Reshaping an antibody against an anti-sigma factor antagonist

The starting design is an antibody Fv whose heavy chain rests on the helices of an anti-sigma factor antagonist from Pseudomonadota, while its light chain reaches over neighboring loops. All structures and binding effects here come from computational prediction, not laboratory measurement.

Target: MAFSTIVEMNGREAWITLDGELDAGVAGEFRQAIEQVAQHKPEKLVLFASKLQFMASAGLRVLVFAKQHMGREVSIHVVGASGPVLNTLLMSGFDQSVYLQESYP

Starting design: VH: EVQLQQSGPELVKPGASVKISCKASGYTFADYAINWVKQSPEKSLEWIGEMLVGYDFATYNQNFKAKATLTVDQSSSTAYMQLKSLTSEDSAVYYCARSALGETPYEHTGMDVWGTGTTVTVSS VL: DIQMTQSPASLSASVGATVTITCRTSENVYNELAWYQQRQGKSPQLLVYAASNLADGVPSRFSGSGSGTQYSLKINSLQSEDVARYYCQHLLTIPYTFGGGTQLEIK

In silico complex, binder last:
Amino acid sequence: MAFSTIVEMNGREAWITLDGELDAGVAGEFRQAIEQVAQHKPEKLVLFASKLQFMASAGLRVLVFAKQHMGREVSIHVVGASGPVLNTLLMSGFDQSVYLQESYP
Amino acid sequence: EVQLQQSGPELVKPGASVKISCKASGYTFADYAINWVKQSPEKSLEWIGEMLVGYDFATYNQNFKAKATLTVDQSSSTAYMQLKSLTSEDSAVYYCARSALGETPYEHTGMDVWGTGTTVTVSS
Amino acid sequence: DIQMTQSPASLSASVGATVTITCRTSENVYNELAWYQQRQGKSPQLLVYAASNLADGVPSRFSGSGSGTQYSLKINSLQSEDVARYYCQHLLTIPYTFGGGTQLEIK
């Protein structure tokens, strides 16, 4: 199962769709997507995670990077996370730093 | 040369707290994580938690969330672990160890440099 | 938590022998697995990271292999300085649990 990202700017929102298994080997691809959208200085980052089957701690560290790199003014929304991905966010306490939601808006 | 120098041994009474320091040198402190590991007298290793130094963000083993608090002073390149409400079960050697942050474009290097270890003895 | 079952718990071998230590994980750890050596009275030292990459300064007689839920550390041409305790650890998701360790002795 491969990992892929789809990056889309939607007005003042940056949308990244995450698909597959996010392990340490592909965490750099996720980070590059974050850096790409950050250049547009969006108001909001929306991560669509309904097709994300798994997220290693490497993926969580990219989320931590995203929060710091994009600044306090940019809200981060994680949409459709379930199973192991949701558990990783909850166990780490990073759920307190993002908006977890089932659908977007 | 990359080094992690830990504070010296601690002999403490039950119920007390201890704060162990881990001073880093020889590398860019903010680019790495500092892990904390307990080694029991029976030689088992337990991961306590990880401080993502550059982000000042700590994650914990659930079993240690009530026991340990990880902090960092980036200006002095020093990581700290405070252990509270000590009991005899907390008597152990405690290590700090650095690891690469996993979001870097490179492979996870494991815990590639370990500190000198700090023996904590909780008296009865 | 991902359980790490390391075997054998101890082993004894002659200088020059080839030994293998195994680490089984309760679920796939996606090769995010490390091996450490701890000599008596010393801090652990990294031998292998990401299942198969040899850390800087580690002799080439050490090698790591495996995938999925089964990983191995192999020591070719065993030397007397290899007397130590060996641990595996996964680094996939928190907590980053260790195997129970393997004590290696020279007979």
């Amino acid at each position: 199962m491969a990992f892929s990202t789809i990056v889309e700017m939607n007005g003042r929102e940056a949308w990244i769709t995450l698909d597959g298994e996010l392990d340490a080997g592909v965490a750099g691809e996720f980070r590059q997507a974050i850096e790409q959208v950050a250049q547009h200085k969006p108001e909001k980052l929306v991560l669509f995670a309904s097709k994300l089957q798994f997220m290693a701690s490497a993926g969580l560290r990219v989320l931590v990077f995203a929060k710091q790199h994009m600044g306090r003014e940019v809200s981060i929304h994680v949409v459709g996370a379930s199973g192991p991905v949701l558990n990783t966010l909850l166990m780490s306490g990073f759920d307190q730093s993002v908006y977890l939601q089932e659908s977007y808006p | 040369e990359v080094q992690l120098q830990q504070s010296g041994p601690e002999l403490v009474k039950p119920g007390a707290s201890v704060k162990i320091s881990c001073k880093a040198s020889g590398y860019t402190f903010a680019d790495y994580a500092i892990n904390w590991v307990k080694q029991s007298p029976e030689k088992s290793l337990e991961w306590i938690g990880e401080m993502l130094v550059g982000y000042d963000f700590a994650t914990y083993n659930q079993n240690f969330k009530a026991k340990a608090t990880l902090t960092v002073d980036q200006s002095s390149s020093t990581a700290y672990m405070q252990l509270k409400s000590l009991t005899s079960e907390d008597s152990a050697v405690y290590y700090c160890a650095r690891s690469a942050l996993g979001e870097t474009p490179y492979e996870h290097t494991g815990m590639d440099v370990w500190g000198t270890g700090t023996t904590v003895t909780v008296s009865s | 938590d991902i359980q790490m079952t390391q075997s054998p718990a101890s082993l004894s071998a002659s200088v020059g022998a080839t030994v293998t230590i195994t680490c089984r994980t309760s679920e796939n750890v996606y090769n995010e697995l490390a091996w450490y050596q701890q000599r008596q009275g010393k801090s652990p030292q990294l031998l292998v990271y990401a299942a198969s990459n040899l850390a800087d300064g580690v002799p080439s007689r050490f090698s790591g292999s495996g995938s999925g839920t089964q990983y191995s550390l192999k020591i070719n041409s065993l030397q007397s300085e290899d007397v130590a305790r060996y641990y595996c650890q996964h680094l996939l998701t928190i907590p980053y649990t260790f195997g129970g360790g393997t004590q290696l002795e020279i007979k």

Heavy and light chain residues carry the prefixes H: and L:, and target residues have none. Numbering runs sequentially along each chain.

In CDR-H2, H:Leu52, H:Tyr55 and H:Phe57 gather around Val64, and H:Glu50 forms a salt bridge with Arg61. H:Glu103 in CDR-H3 pairs with Arg31. CDR-L1 faces the acidic Glu21 and Asp23, while CDR-L3 meets Phe54 and Ser57. Each variant is built on and compared with the reference, the best design so far.

L:Tyr30 hydrogen-bonds to Glu21 and rests against Asp23 and Phe54, while L:Tyr96 hydrogen-bonds to Ser57. Would L:Y30Q with L:Y96K strengthen binding? No, it is predicted to weaken. Glutamine keeps only the Asp23 contact, and lysine lands near Arg61. Lost packing and charge repulsion may both contribute.

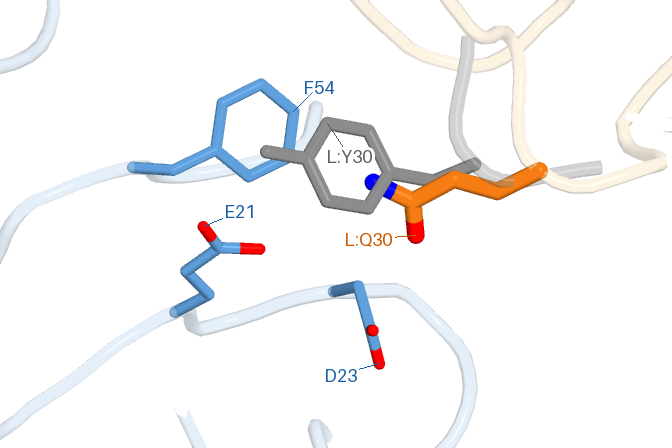
L:Y30Q beside Glu21, Asp23 and Phe54, with the old side chain gray, the new one orange and target residues blue. Throughout, dashed lines are the polar contacts of just the one model drawn; the text counts only contacts that most of the models share.

L:Leu92 lies against Phe54 and Ala56, its backbone bonded to Ser57. Where does L:L92F stand against the reference? Far behind in predicted binding. Phenylalanine keeps those contacts, but its neighbors lose some packing and the H:Glu103 salt bridge disappears, suggesting that the larger ring disturbs the wider fit.

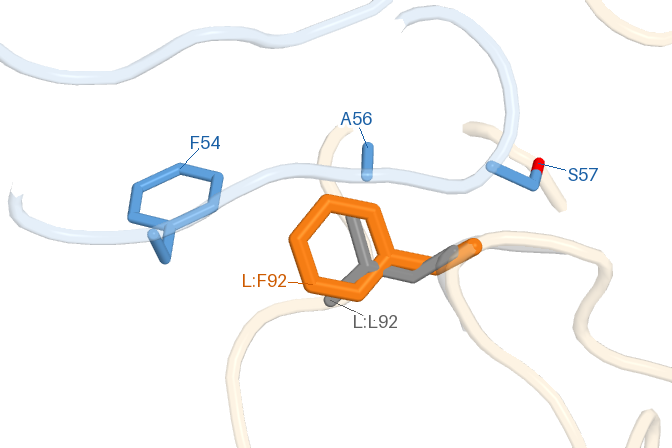
L:L92F with Phe54, Ala56 and Ser57.

H:His108 in CDR-H3 only grazes Arg61. Would H:H108T disrupt binding? No, predicted binding improves, and this becomes the reference. Threonine has no consistent contact with the target, so the contacts leave the gain unexplained.

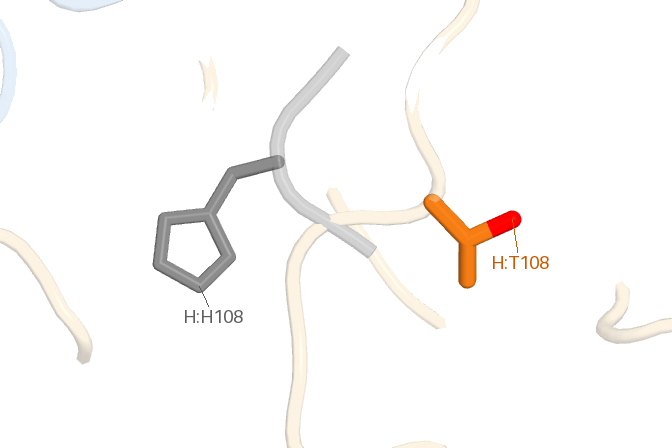
H:H108T, with the old binder overlaid on the new pose and no target residue close enough to draw.

H:Tyr55 covers Val64, Phe65 and Gln68, H:Ala58 skims Ser92, L:Tyr30 bonds to Glu21, and L:Glu32 bonds to the Ala24 backbone. Would H:Y55A, H:A58R, L:Y30H and L:E32T together tighten binding? No, modelled binding falls sharply. Alanine retains only Phe65, histidine only Asp23, and threonine loses Ala24, while arginine adds little. Thinning both chains' contacts is a plausible cause.

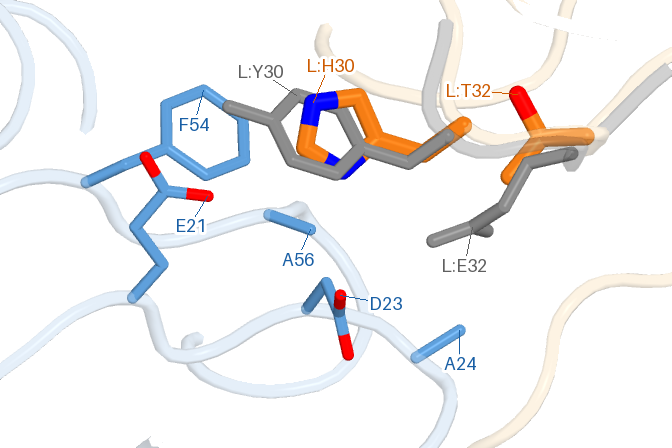
L:Y30H and L:E32T near Glu21, Asp23, Ala24 and Phe54.

Where does H:Y55K, changing only that tyrosine over Val64, Phe65 and Gln68, place the binder? Far behind the reference, by prediction. Lysine reaches the same residues, but probably suits them poorly, bringing positive charge to a face that already carries Arg61.

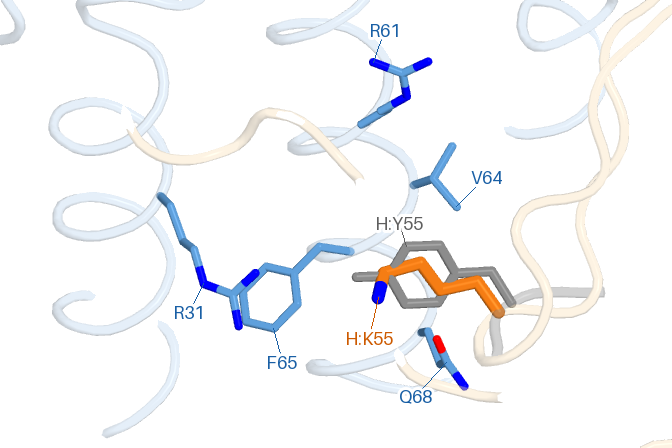
H:Y55K among Arg61, Val64, Phe65 and Gln68.

H:Glu50, H:Leu52 and L:Tyr96 all contact Arg61 in the reference, and H:Phe57 sits against Val64 and Phe94. Would H:E50I, H:L52M, H:F57Y and L:Y96I disrupt binding? Yes, the predicted loss is large. No reliable pose emerges, so neither new contacts nor a single cause can be identified.

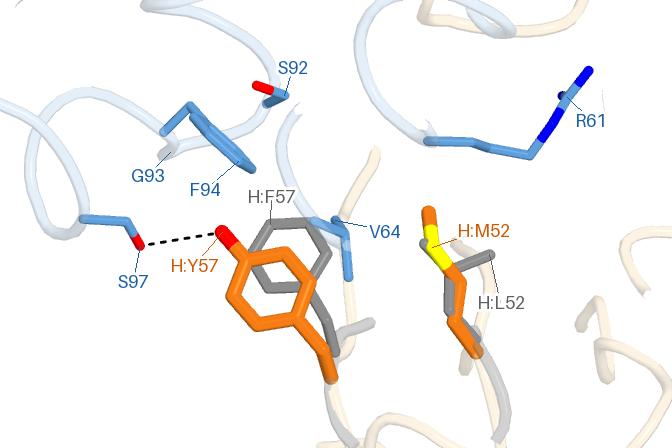
H:F57Y and H:L52M with Arg61, Val64 and Phe94.

H:Leu52 touches Arg61 and Val64, H:Pro105 and H:Tyr106 lack stable contacts, and L:Tyr30 faces the acidic loop. Would H:L52F, H:P105F, H:Y106S and L:Y30R strengthen binding? Yes, computed binding improves, and all four carry forward. Arginine forms salt bridges with Glu21 and Asp23 while still touching Phe54. H:Phe52 keeps leucine's partners, and the new CDR-H3 residues brush the target. The pose shifts, moving H:Tyr55 to Lys67 and Ser97. Charge pairing is an appealing explanation, though no replacement is tested alone.

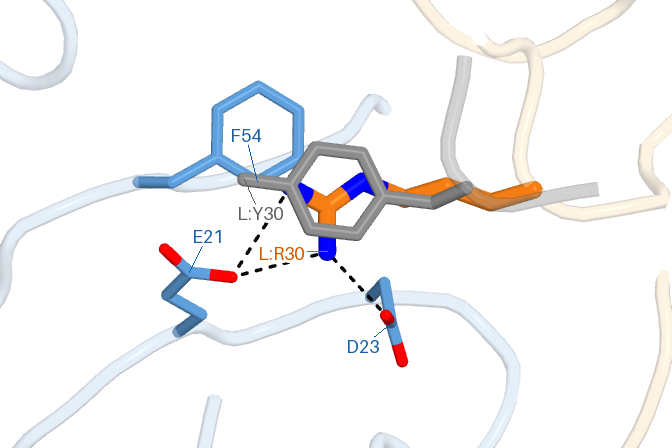
L:Y30R with Glu21, Asp23 and Phe54.

H:Thr59 rests on Ser92, and L:Tyr96 bonds to Ser57 and Arg61. How does H:T59I with L:Y96H compare? It is predicted to be about level, so the reference stays. Isoleucine keeps the Ser92 contact and histidine the Ser57 bond, hinting that the bond to Arg61 is dispensable.

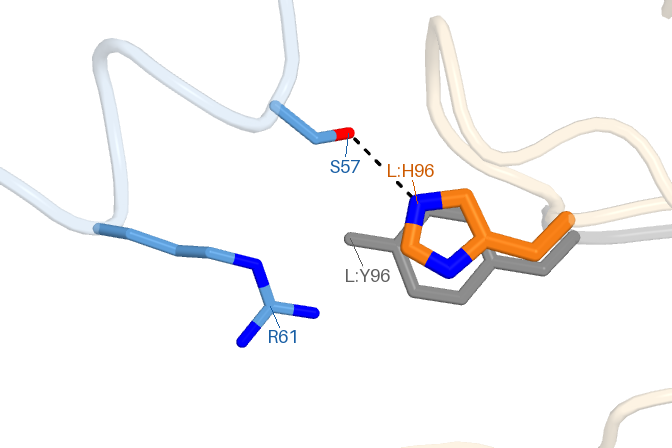
L:Y96H with Ser57 and Arg61.

L:Leu91 lightly touches Ser57 and Arg61. Would L:L91F, together with H:T59S beside Ser92, disrupt binding? No, modelled binding looks undisturbed, and neither is kept. Serine adds a bond to the Ser92 backbone, perhaps offset by one that L:Leu92 loses to Ser57. Phenylalanine remains peripheral.

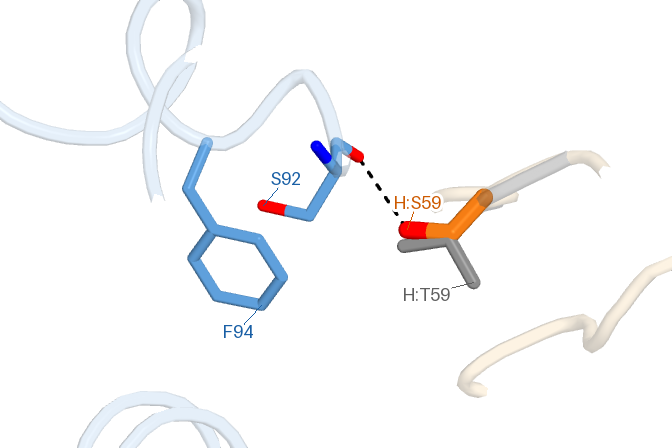
H:T59S with Ser92 and Phe94.

H:Leu101 grazes Arg61 and Gln68, the H:Gly102 backbone bonds to Arg31, L:Arg30 pairs with the acidic loop, and L:Tyr96 bonds to Ser57 and Arg61. Would H:L101H, H:G102Y, L:R30N and L:Y96R improve binding? No, it is expected to weaken greatly. The new heavy chain residues make little contact, asparagine loses the salt bridges, and L:Arg96 sits near Arg61. Poorer charge matching likely contributes.

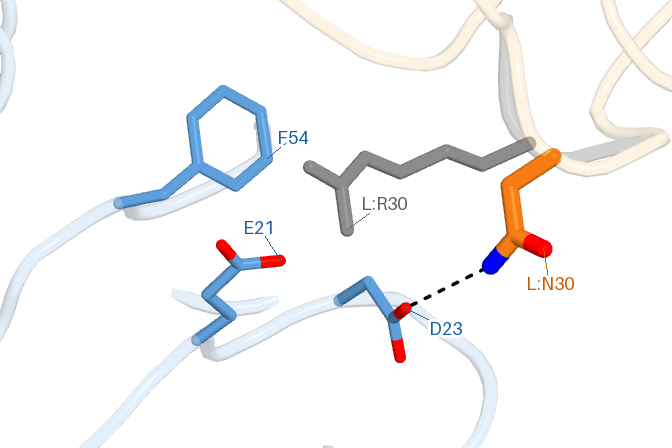
L:R30N with Glu21, Asp23 and Phe54.

H:Glu50 now scarcely reaches Arg61, and H:Phe105 skims Ala27 and Arg31. Where does H:E50V with H:F105Y stand? Roughly level in predicted binding, leaving the reference unchanged. Valine makes no lasting contact and tyrosine brushes Ala24 and Gly25, so the original H:Glu50 salt bridge seems unnecessary in this pose.

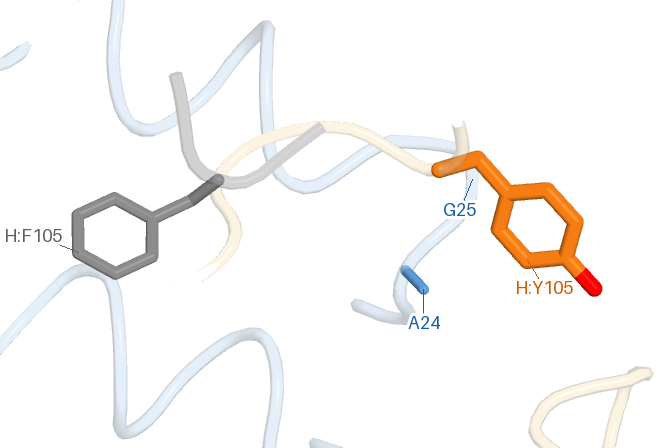
H:F105Y near Ala24 and Gly25, with the old binder overlaid on the new pose.

L:Glu32 rests against Ala24. Would L:E32W disrupt binding? Yes, severely, according to the prediction. Tryptophan still touches Ala24, so the contacts do not explain the drop. Its bulk or the loss of negative charge could matter.

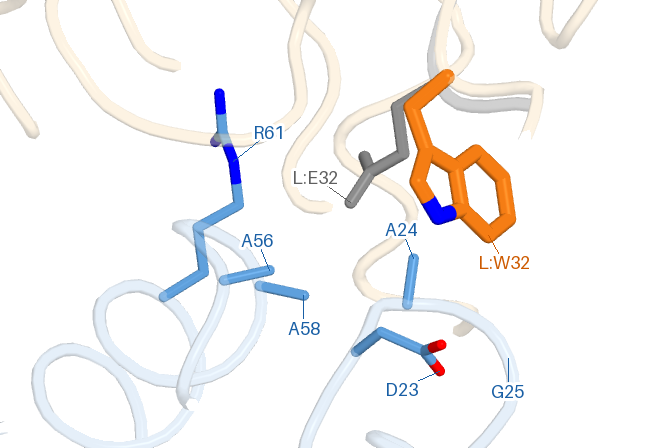
L:E32W near Asp23, Ala24, Ala56 and Arg61.

L:Thr93 leans on Phe54. Would L:T93I strengthen binding? No, computed binding stays about the same, and threonine remains. Isoleucine only brushes the stretch from Phe54 to Ser57, apparently gaining nothing from being more hydrophobic.

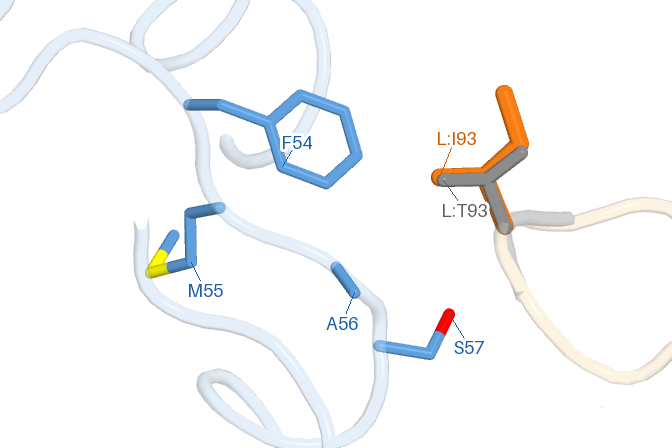
L:T93I with Phe54, Met55, Ala56 and Ser57.

H:Gly54 and H:Leu101 graze Gln68, H:Tyr55 engages Lys67 and Ser97, and L:Tyr96 bonds to Ser57 and Arg61. Where do H:G54Y, H:Y55G, H:L101I and L:Y96H leave the binder? About level by prediction, and none carries forward. Position 55 loses its contacts, but H:Tyr54 meets Lys67, Gln68 and Arg72, and isoleucine meets Arg61 and Val64. The new packing may compensate for the missing ring.

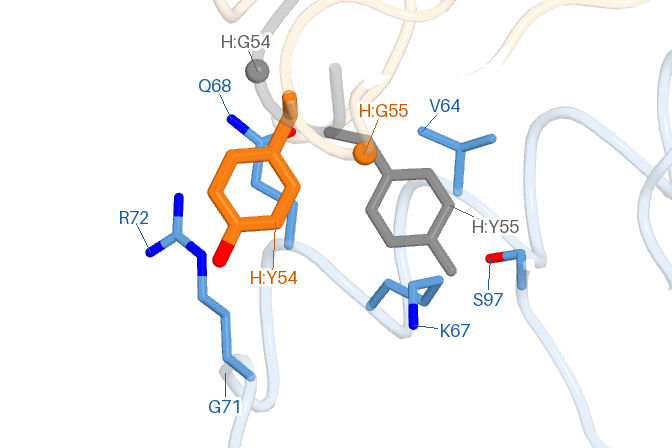
H:Y55G and H:G54Y with Lys67, Gln68, Arg72 and Ser97.

H:Glu107 has no persistent target contact. Would H:E107D disrupt binding? No, predicted binding hardly changes, and the reference stays. The shorter aspartate also makes no stable contact. H:Tyr55 loses a bond to Ser97, apparently at little cost.

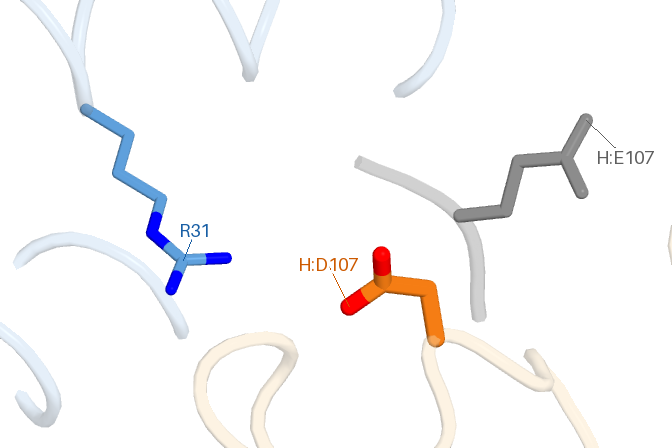
H:E107D and Arg31, with the old binder overlaid on the new pose.

H:Thr104 just reaches Arg31, and L:Tyr96 still bonds to Ser57 and Arg61. Would H:T104G with L:Y96L strengthen binding? Yes, modelled binding improves, making this the reference. Both new residues touch the target only lightly, but H:Tyr55 and H:Phe57 regain Val64, and H:Tyr55 adds Phe94. Smaller side chains may let CDR-H2 settle closer, though their effects cannot be separated.

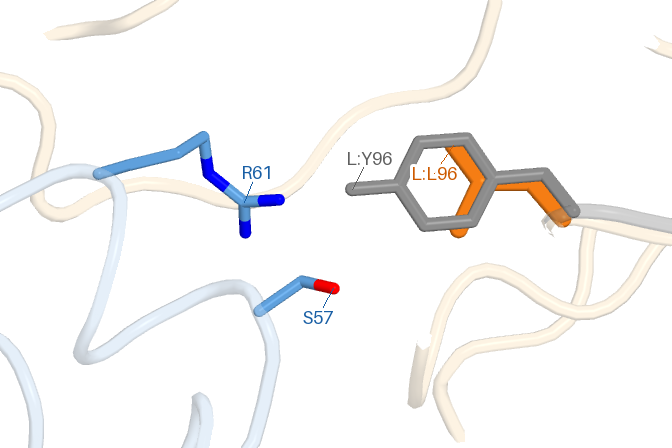
L:Y96L with Ser57 and Arg61.

H:Gly54 skims Gln68, while H:Phe57 nestles against Val64, Gly93 and Phe94. How does H:G54L with H:F57Y compare? It falls far behind in predicted binding. Leucine contacts Gln68, and tyrosine bonds to the backbone from Ser92 to Phe94 but leaves Val64. H:Phe52 and H:Tyr55 lose contacts too, suggesting that the new bonds cannot repay the disturbed packing.

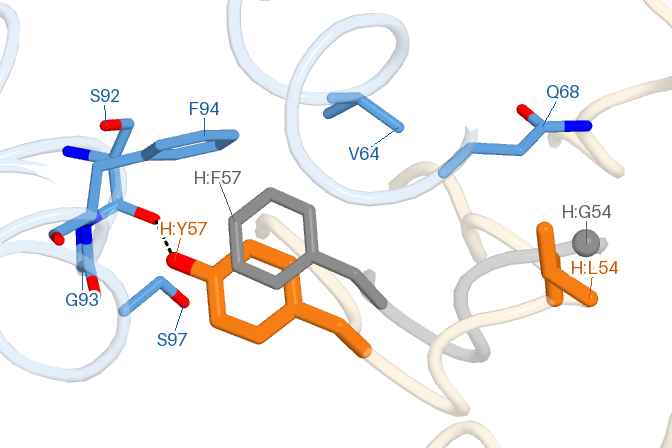
H:F57Y and H:G54L with Val64, Gln68, Ser92, Gly93 and Phe94.

The best design therefore carries H:L52F, H:T104G, H:P105F, H:Y106S, H:H108T, L:Y30R and L:Y96L. It has a confidently modelled interface and is predicted to bind far better than the start.

Final design: VH: EVQLQQSGPELVKPGASVKISCKASGYTFADYAINWVKQSPEKSLEWIGEMFVGYDFATYNQNFKAKATLTVDQSSSTAYMQLKSLTSEDSAVYYCARSALGEGFSETTGMDVWGTGTTVTVSS VL: DIQMTQSPASLSASVGATVTITCRTSENVRNELAWYQQRQGKSPQLLVYAASNLADGVPSRFSGSGSGTQYSLKINSLQSEDVARYYCQHLLTIPLTFGGGTQLEIK

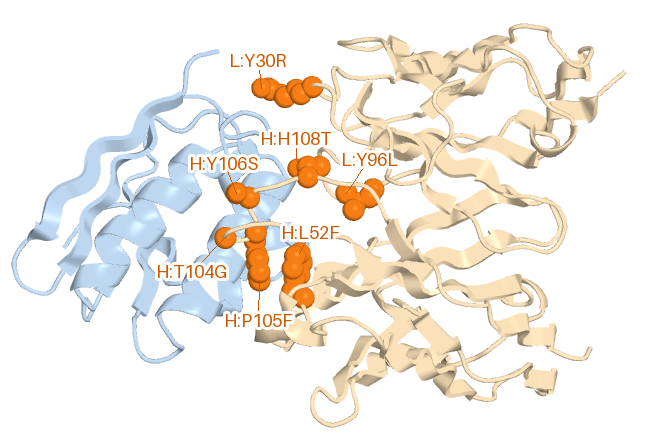
The final complex, with the target pale blue, the binder pale orange and side chains that differ from the start as orange spheres.

The predictions favor aromatic side chains around the target's Val64, supplied here by H:Phe52, H:Tyr55, H:Phe57 and H:Phe105, which ends up lying along Arg61, Val64, Phe65 and Gln68. They also favor complementary charges, with L:Arg30 facing Glu21 and Asp23, and H:Glu103 facing Arg31. Glutamate suits L:32 beside Ala24, and leucine suits L:92, where the backbone bonds to Ser57. L:96 accepts an uncharged residue even without hydrogen bonds.

They argue against positive charge at H:55 or L:96, large rings at L:32 or L:92, and giving up Val64 packing for extra hydrogen bonds. The warnings at H:55, L:32 and L:92 rest on single replacements, while the others come from combined changes and are less certain.